# Substitutions in a minibinder against an IS66 family transposase

The target is a transposase IS66 family protein from Methanobrevibacter oralis, possibly a single domain of it.

Target sequence: MREIGFDHQHCTFHLLLNINEELREELKQIRKEYESNLKKQNPKLSETQIKKQSKNMINNYKIEINEYLSIFYKLFKKETYEEAIEYINFLKEKLINLSTNSSKILKEKILPRITKNTYTSLKKDTKEN

Starting binder sequence: NKKKKKKLIYLFLQFLYFLFQNMFKYFVKSDDDDDDEKKYYKKLEKAFEVFQKAIKKNKDSKELTKVFKKSKDEIKKLAAQ

Computed backbone of the complex, before any changes:
């Protein structure tokens, strides 16, 4: 139990920070693509109208992703491997209710990394028991 | 000492919880200003490093709580801008 809690939470913090950065960059790219398509389909829209519509679209994704991320923090409170795995399965089920783009980002970018981090952290603690 | 170590881990987890909740709030609120985003995330990273450094130096729980409150106030100010 020496440094495992602190070292794993340090790795977890930097992992979450990096995931947040990747999410922001992915959403910026999605926004740019949306704006490009909006201009193509509606050439009469002003640049101000395009920016307003793309902002509304991206804000919906941000809200949806944030609501999902706010519940997955509880994974770090799980004390046993079994509890953590059950909660990971719950998080996977919640992805079904998200929009396609949000679910893709979370399923591909975030959940696998968190699952691996949780496996590593809790397996080390279990072995020391 | 098991009781002292558990209290320090608890404080560290509370600090992580605060950082994650604040980061999620900022994620929704931000308007893609790269300079403001870099400043905010640099401050988050610095706050984590200061707190982790204090734990490694075996600061007592009163000192860690003080560091936590100071970091919390600074980060809340940036998020409110």
């Amino acid at each position: 139990m020496r440094e495992i809690g602190f070292d794993h939470q340090h790795c977890t913090f930097h992992l979450l920070l990096n995931i947040n950065e990747e999410l922001r960059e992915e959403l910026k790219q999605i926004r740019k693509e949306y704006e490009s398509n909006l201009k193509k389909q509606n050439p009469k829209l002003s640049e101000t109208q395009i920016k307003k519509q793309s902002k509304n679209m991206i804000n919906n994704y941000k809200i949806e992703i944030n609501e999902y991320l706010s519940i997955f923090y509880k994974l770090f409170k799980k004390e046993t491997y079994e509890e953590a795995i059950e909660y990971i399965n719950f998080l996977k089920e919640k992805l079904i209710n998200l929009s396609t783009n949000s679910s893709k980002i979370l399923k591909e970018k975030i959940l696998p990394r968190i699952t691996k981090n949780t496996y590593t952290s809790l397996k080390k603690d279990t072995k020391e028991n | 000492n098991k009781k002292k170590k558990k209290k320090l881990i608890y404080l560290f987890l509370q600090f992580l919880y605060f950082l994650f909740q604040n980061m999620f709030k900022y994620f929704v609120k931000s308007d893609d200003d790269d300079d403001d985003e870099k400043k905010y995330y640099k401050k988050l990273e610095k706050a984590f490093e200061v707190f982790q450094k204090a734990i490694k130096k075996n600061k007592d729980s009163k000192e860690l709580t003080k560091v936590f409150k100071k970091s919390k106030d600074e980060i809340k100010k940036l998020a409110a801008q």

All structures and effects on binding below are a prediction model's estimates, presumably reasonable but never measured.

## Binder helix 2 and its neighbours

The first mutant, E37→F, replaces a binder glutamate that forms salt bridges with target R24 and K28. For this substitution, predicted binding is lower than for the starting design, which serves as the reference. The phenylalanine lies against target R24, and binder Y41 loses its hydrogen bond to that arginine. In this background, ring packing apparently does not repay the lost polar contacts.

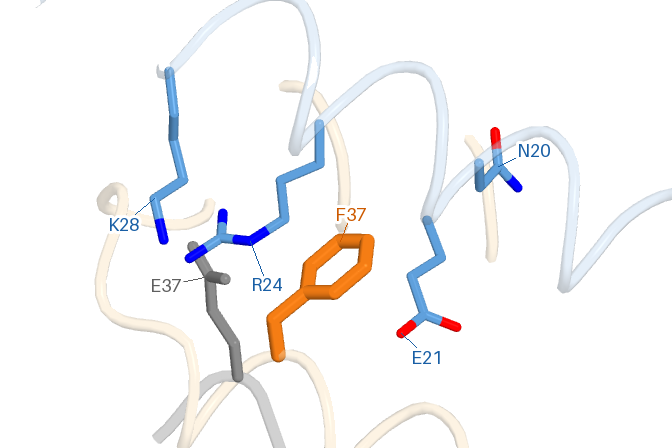
E37→F with target N20, E21, R24 and K28; in the close-ups the old side chain is gray, the new one orange and the target's residues blue. The close-ups each come from a single predicted structure, whose polar contacts are dashed; the description keeps to bonds found in a majority of the models.

F48→V shrinks a helix 2 residue that rests on target H10 and F13. The prediction is that it leaves the binder holding the target less tightly, so the reference stands. Valine reaches the same partners, but may cover their rings less fully, and its β-branched shape is less suited to a helix.

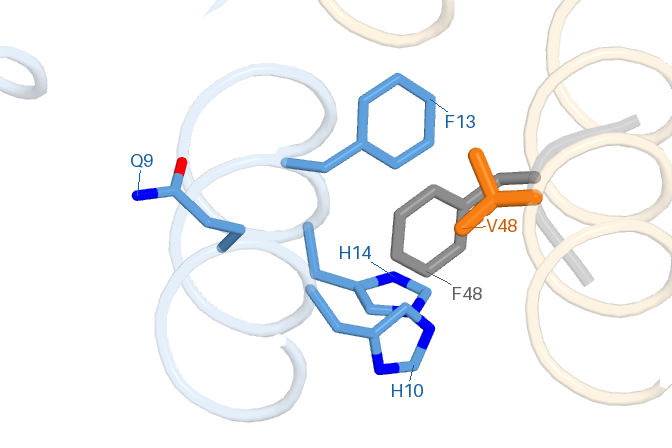
F48→V with target Q9, H10, F13 and H14.

I9→M + F24→Q + E37→F spans both helices. Binder I9 touches target F6, binder F24 touches target L69 and S70, and binder E37 pairs with target R24 and K28. Under this combination, modelled binding is better, and the mutant becomes the reference. M9 now covers target G5 and F6, and F37 meets target R24 and E25. Q24 keeps target L69 while hydrogen-bonding to target N20 and N66, a plausible gain because an amide can satisfy asparagines as a phenyl ring cannot. Since E37→F was unfavourable alone, the benefit may come from the other substitutions or from the three acting together.

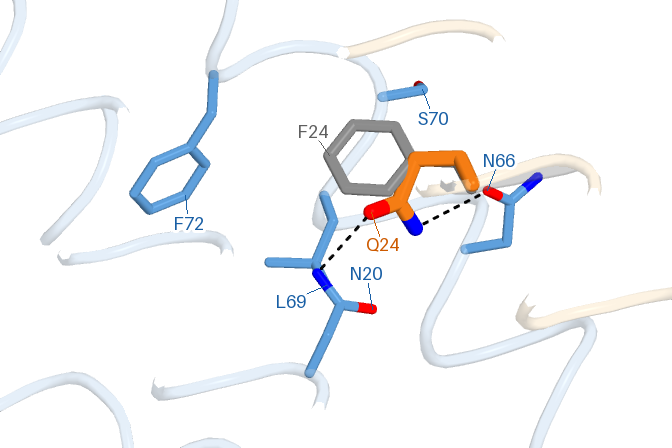
F24→Q with target N20, N66, L69, S70 and F72.

L44→R alters a binder leucine that only grazes target F13. Expected binding is much lower, and the substitution is dropped. The model cannot place this mutant on the target with confidence. A long, charged side chain may be hard to accommodate beside F13, or may disturb packing between the binder's helices.

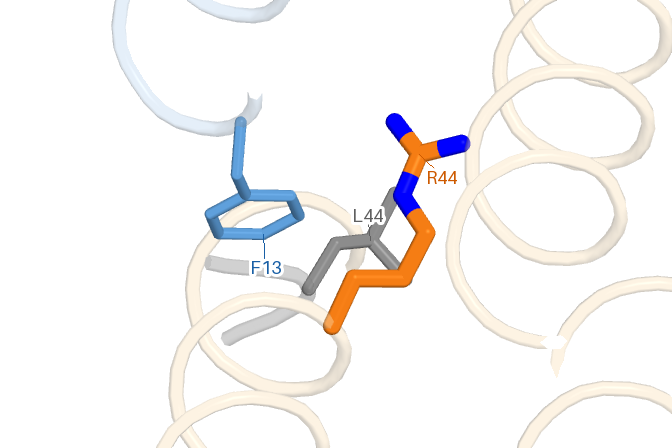
L44→R with target F13.

L44→F + F48→M changes that same leucine along with the ring resting on target H10 and F13. The pair is predicted to loosen the binder's grip and is not kept. F44 still scarcely reaches target F13, while M48 retains the old partners. Farther away, binder Q24 loses its hydrogen bond to target N66, suggesting a small change in seating that cannot be assigned to either substitution.

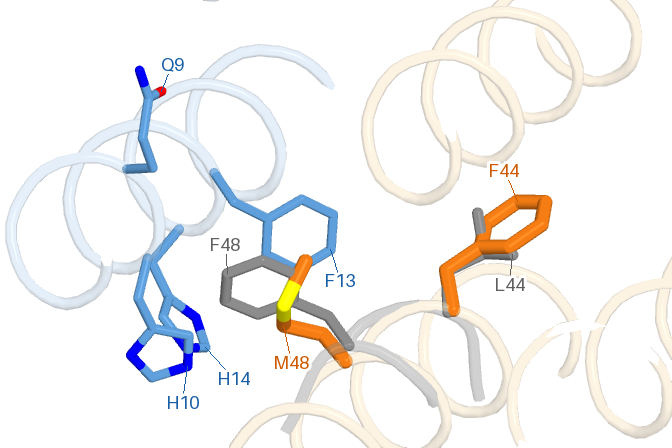
L44→F + F48→M with target Q9, H10, F13 and H14.

## The face of binder helix 1

In L13→I + L16→F + D32→R, binder L13 starts against target F76, binder L16 against target Q9, F13 and F76, and binder D32 in a salt bridge with target R31. With these substitutions, computed binding is far worse, and the reference is unchanged. No reliable arrangement of the complex emerges. Placing an arginine opposite target R31 could turn attraction into repulsion, although the reshaped helix face may be equally responsible.

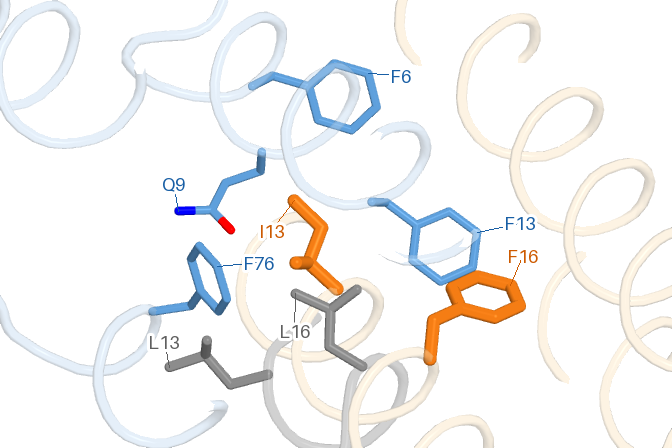
L13→I + L16→F with target F6, Q9, F13 and F76.

F12→Y + M23→T replaces a ring lying on target F6 and Q9 and a methionine spanning target F13, L16, L17 and N20. For this mutant, predicted binding is lower, and it is set aside. Y12 keeps the same partners, whereas T23 touches only target N20. Lost nonpolar coverage is one possible cause, but the added hydroxyl at position 12 is not tested separately.

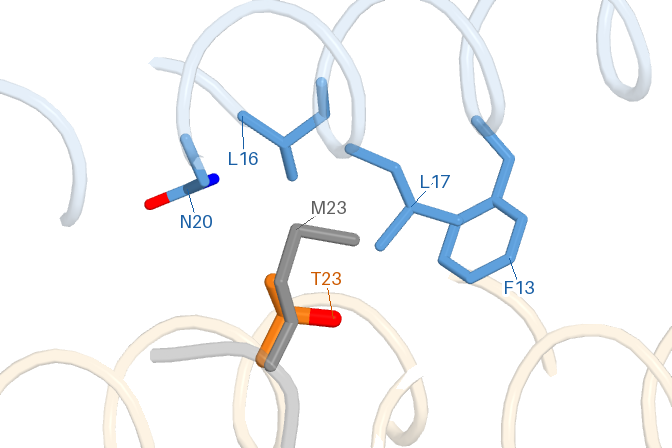
M23→T with target F13, L16, L17 and N20.

F12→T + M23→Q + D31→Y revisits both positions and adds a loop aspartate, which pairs with target R31 and bonds through its backbone to target R24. The model suggests that these leave the binder far more weakly attached, and none is retained. The complex has no dependable predicted geometry. Making two nonpolar contact residues polar while removing a salt bridge may simply cost too much at once.

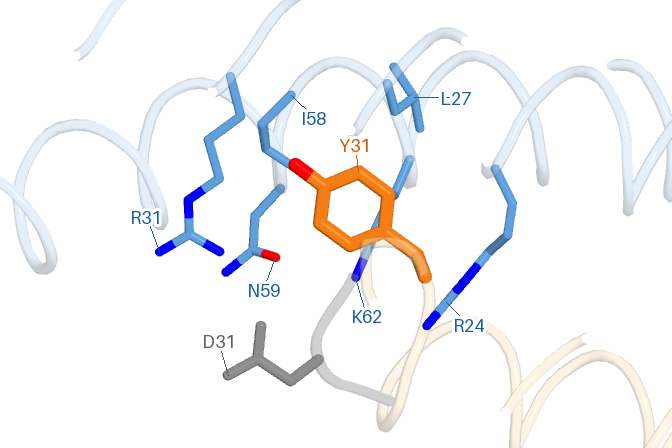
D31→Y, with the mutant laid onto the earlier design's pose, beside target R24, L27, R31, I58, N59 and K62.

Y17→D exchanges a binder tyrosine lying against target Y73 for a short acid. Under this substitution, binding is predicted to be better, and the mutant is adopted as the reference. D17 stays against target Y73, hydrogen-bonds to it through both side chain and backbone, and forms a salt bridge with target K77. A tyrosine hydroxyl and a lysine amine both complement a carboxylate, which probably explains why this edge of the site favours aspartate over another ring.

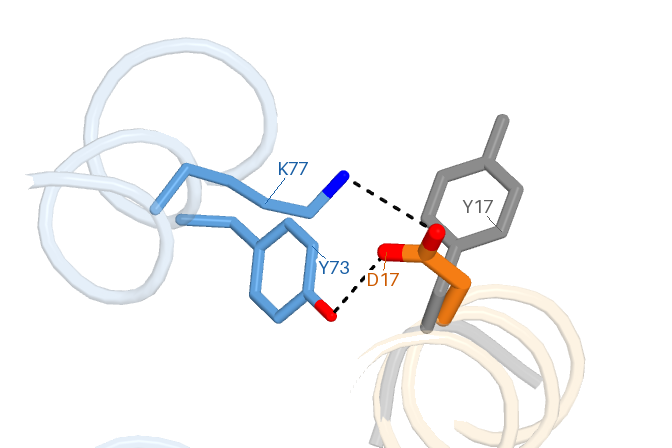
Y17→D with target Y73 and K77.

F20→W enlarges a binder ring set among target L16, L69, S70 and Y73. Here modelled binding is lower, so phenylalanine stays. Tryptophan gains no new partner and loses target S70, while binder Q24 gives up its hydrogen bond to target N20 and forms one to S70. The bulkier ring seems to unsettle its neighbours without filling useful space.

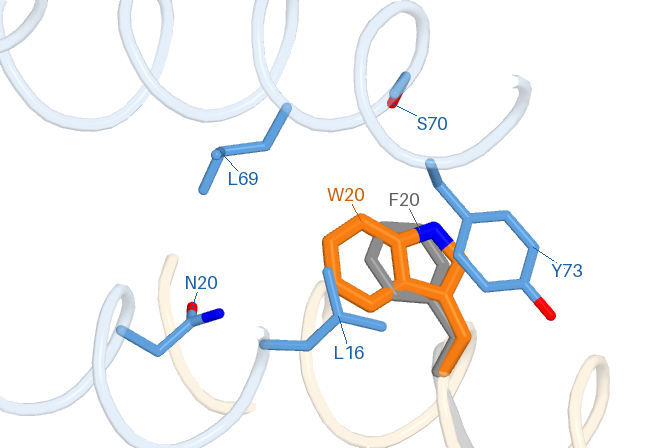
F20→W with target L16, N20, L69, S70 and Y73.

## The binder loop and the flanking helices

D32→Q + D34→A removes two binder acids. D32 forms a salt bridge with target R31, touches target K28 and bonds through its backbone to target R24, which D34 only brushes. Together the substitutions are expected to weaken binding, and they are discarded. Q32 bonds to the backbone of target R24 and touches target L27 and K62, while A34 remains peripheral. Binder D31 picks up the pairing with target R31, but less negative charge probably suits this basic patch less well.

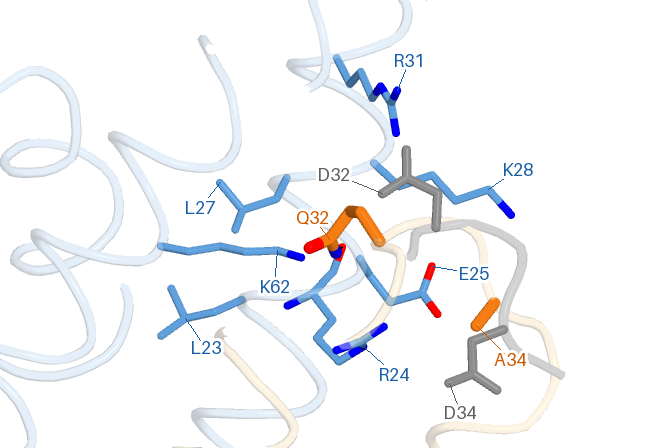
D32→Q + D34→A with target L23, R24, E25, L27, K28, R31 and K62.

L16→D + F20→A + M23→V rebuilds the middle of helix 1. Binder L16 contacts target Q9, Y73 and F76, binder F20 contacts target L16, L69, S70 and Y73, and binder M23 contacts target F13, L16 and L17. With this set, predicted binding is worse, and the reference holds. The binder shifts: D16 hydrogen-bonds to target T12 and the backbone of T12 and F13, A20 hardly reaches the target, and V23 keeps the methionine's partners and adds target N20. The new polar bonds apparently cannot make up for the combined loss of nonpolar bulk.

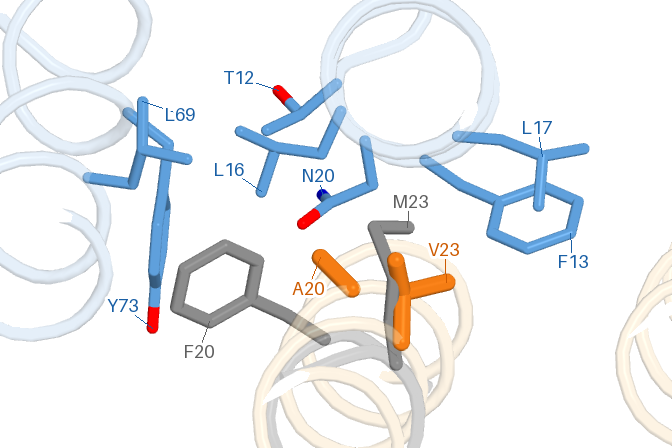
F20→A + M23→V with target T12, F13, L16, L17, N20, L69 and Y73.

F20→E + F48→A + Q52→H removes the same ring at position 20, the ring on target H10 and F13, and a glutamine hydrogen-bonded to target H10. Computed binding is roughly steady, so the mutant does not displace the reference. E20 still touches target L16 and Y73 and pairs with target K77, and A48 keeps only target F13. H52 packs against target F6, D7 and H10, hydrogen-bonding to the latter two. These gains may offset the smaller side chain at 48 and binder D17's lost hydrogen bonds to target Y73.

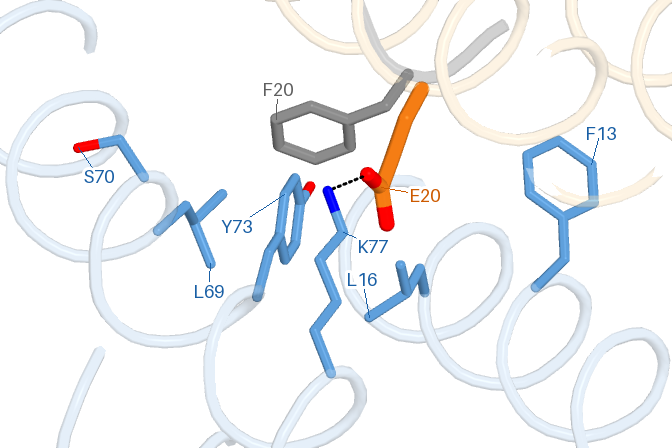
F20→E with target F13, L16, L69, S70, Y73 and K77.

L16→Y + Q52→I replaces the leucine contacting target Q9, Y73 and F76 and the glutamine bonded to target H10. The pair is predicted to leave the binder holding the target more tightly, and it becomes the reference. Y16 packs against target Q9, F13, L16 and Y73 and hydrogen-bonds to target T12 and the backbone of F13, while I52 turns to target F6. Tyrosine plausibly suits this spot by combining a broad ring with a polar tip, although its share of the gain is not isolated.

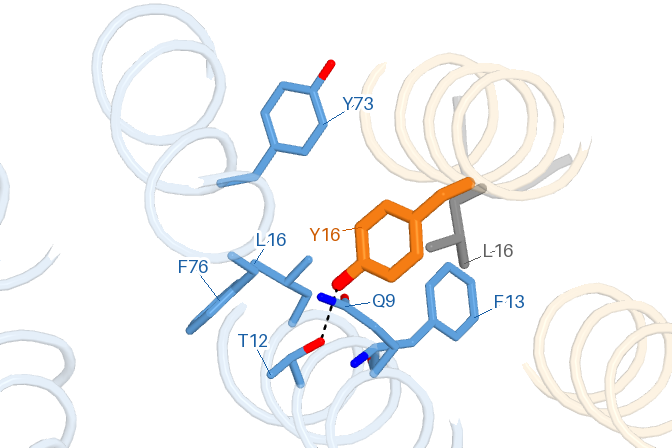
L16→Y with target Q9, T12, F13, L16, Y73 and F76.

## Binder position 48 and other interface sites

Y16→L + S30→K + F48→A undoes that tyrosine, changes a loop serine whose backbone bonds to target K62, and trims the ring now touching target Q9, H10 and F13. Under these substitutions, expected binding is much worse, and they are not carried forward. Binder L16 touches target Q9, F13 and F76 without the tyrosine's hydrogen bonds, A48 keeps only target F13, and K30 bonds through its backbone to target R24 and K62. Alanine at 48 was tolerated in another combination, so the loss may reflect removing both rings around target F13, or adding a lysine near basic target residues.

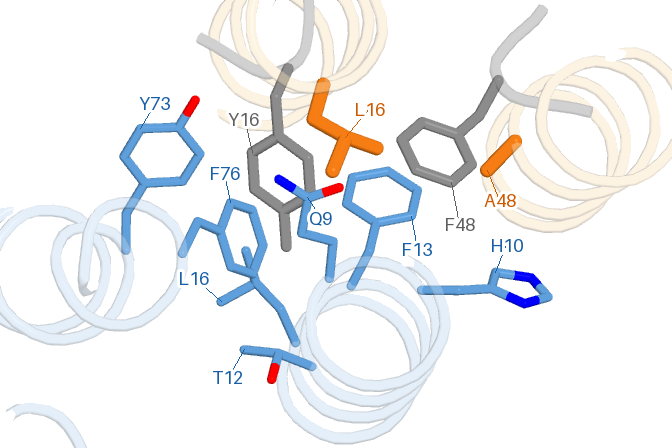
Y16→L + F48→A with target Q9, H10, T12, F13, L16, Y73 and F76.

Q24→S + F37→Q + F48→Y alters the glutamine linking target N20 and N66, the ring on target R24, and the ring on target Q9, H10 and F13. For this mutant, predicted binding is far lower, and the reference is retained. S24 bonds to target N66 but loses N20 and L69. Q37 hydrogen-bonds to target R24, and Y48 to the backbone of target Q9 and H10. Binder Y16 loses target Q9 and T12 in favour of Y73 backbone and K77 contacts. The new hydrogen bonds may come at the expense of better-placed ones.

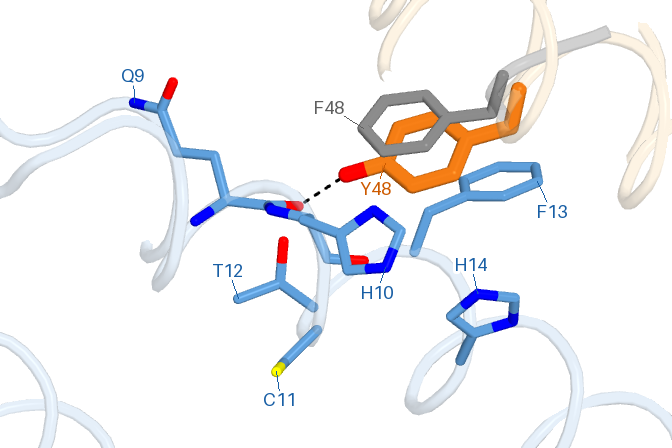
F48→Y with target Q9, H10, C11, T12, F13 and H14.

M23→G + D31→V + F48→L removes the methionine on target F13, L16 and L17, changes an aspartate whose backbone bonds to target R24, and again replaces the ring at 48. The model suggests the binder holds about as tightly as before, and the reference stays. G23 makes no lasting contact, V31 preserves the backbone bond, and L48 covers target H10 and F13. New hydrogen bonds from binder Y41 to target N20 and binder E45 to target H10 may compensate. Methionine at 23 is therefore not essential in this setting.

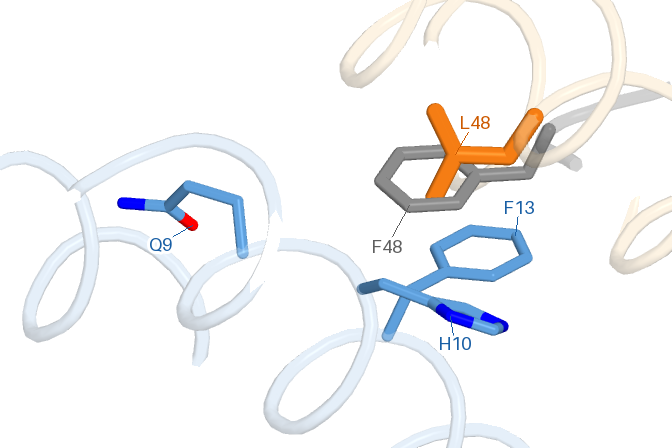
F48→L with target Q9, H10 and F13.

D33→G + E45→R + F48→M changes a loop aspartate whose backbone bonds to target R24, a glutamate bonded to target H14 and touching L17, and the same ring. With this combination, modelled binding is worse, and it is not adopted. R45 hydrogen-bonds to target H14 and N18 and pairs with target E21, and M48 touches target H10 and F13. G33 leaves the interface, and binder D32 and D34 lose their bonds to target R24. A looser, less acidic loop may outweigh the arginine's gains.

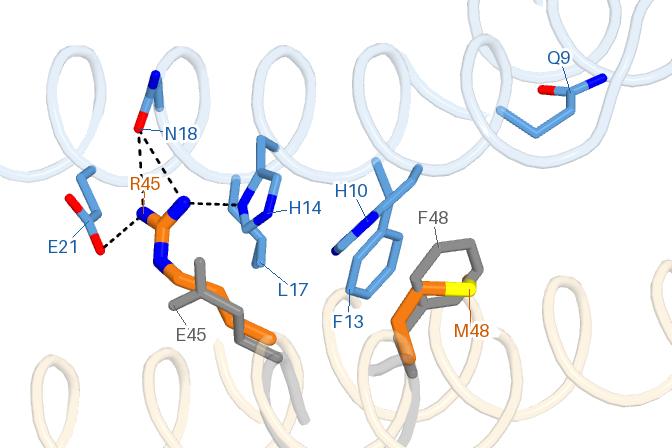
E45→R + F48→M with target Q9, H10, F13, H14, L17, N18 and E21.

## The interface as a whole

The best design carries I9→M + L16→Y + Y17→D + F24→Q + E37→F + Q52→I. Its interface is modelled with confidence, and its predicted binding is far better than that of the starting design.

Final binder sequence: NKKKKKKLMYLFLQFYDFLFQNMQKYFVKSDDDDDDFKKYYKKLEKAFEVFIKAIKKNKDSKELTKVFKKSKDEIKKLAAQ

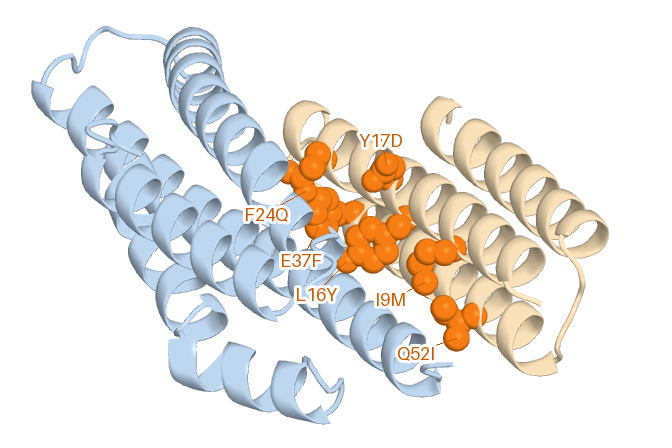
The final complex, with the target pale blue, the binder pale orange and side chains that differ from the start as orange spheres.

The predictions favour nonpolar coverage of target F6, F13, L16, L17 and L69. Binder L8, M9, F12, I52 and I55 gather around target F6, while binder Y16, L19, M23, L44 and F48 surround target F13. Binder F20 reaches target L69 and Y73, and binder F27 lies against target L23 and I65. Phenylalanine is a sound choice at 20 and 48, although glutamate at 20 and alanine or leucine at 48 are tolerated in particular combinations.

Polar groups are favoured where the target offers a matching partner. The clearest case is aspartate at binder position 17, facing target Y73 and K77. Tyrosine at 16, bonding to target T12, and glutamine at 24, linking target N20 and N66, have support only as parts of combinations. The binder's acidic stretch from 31 to 34 complements target R24, K28 and R31, with position 31 able to manage on its backbone contact.

The predictions disfavour arginine at binder position 44, tryptophan at 20, and valine at 48 or phenylalanine at 37 as lone changes to the starting design. They also caution against combinations that remove the loop's acids at 32 to 34, put positive charge in that loop, or strip nonpolar bulk from several helix 1 positions at once.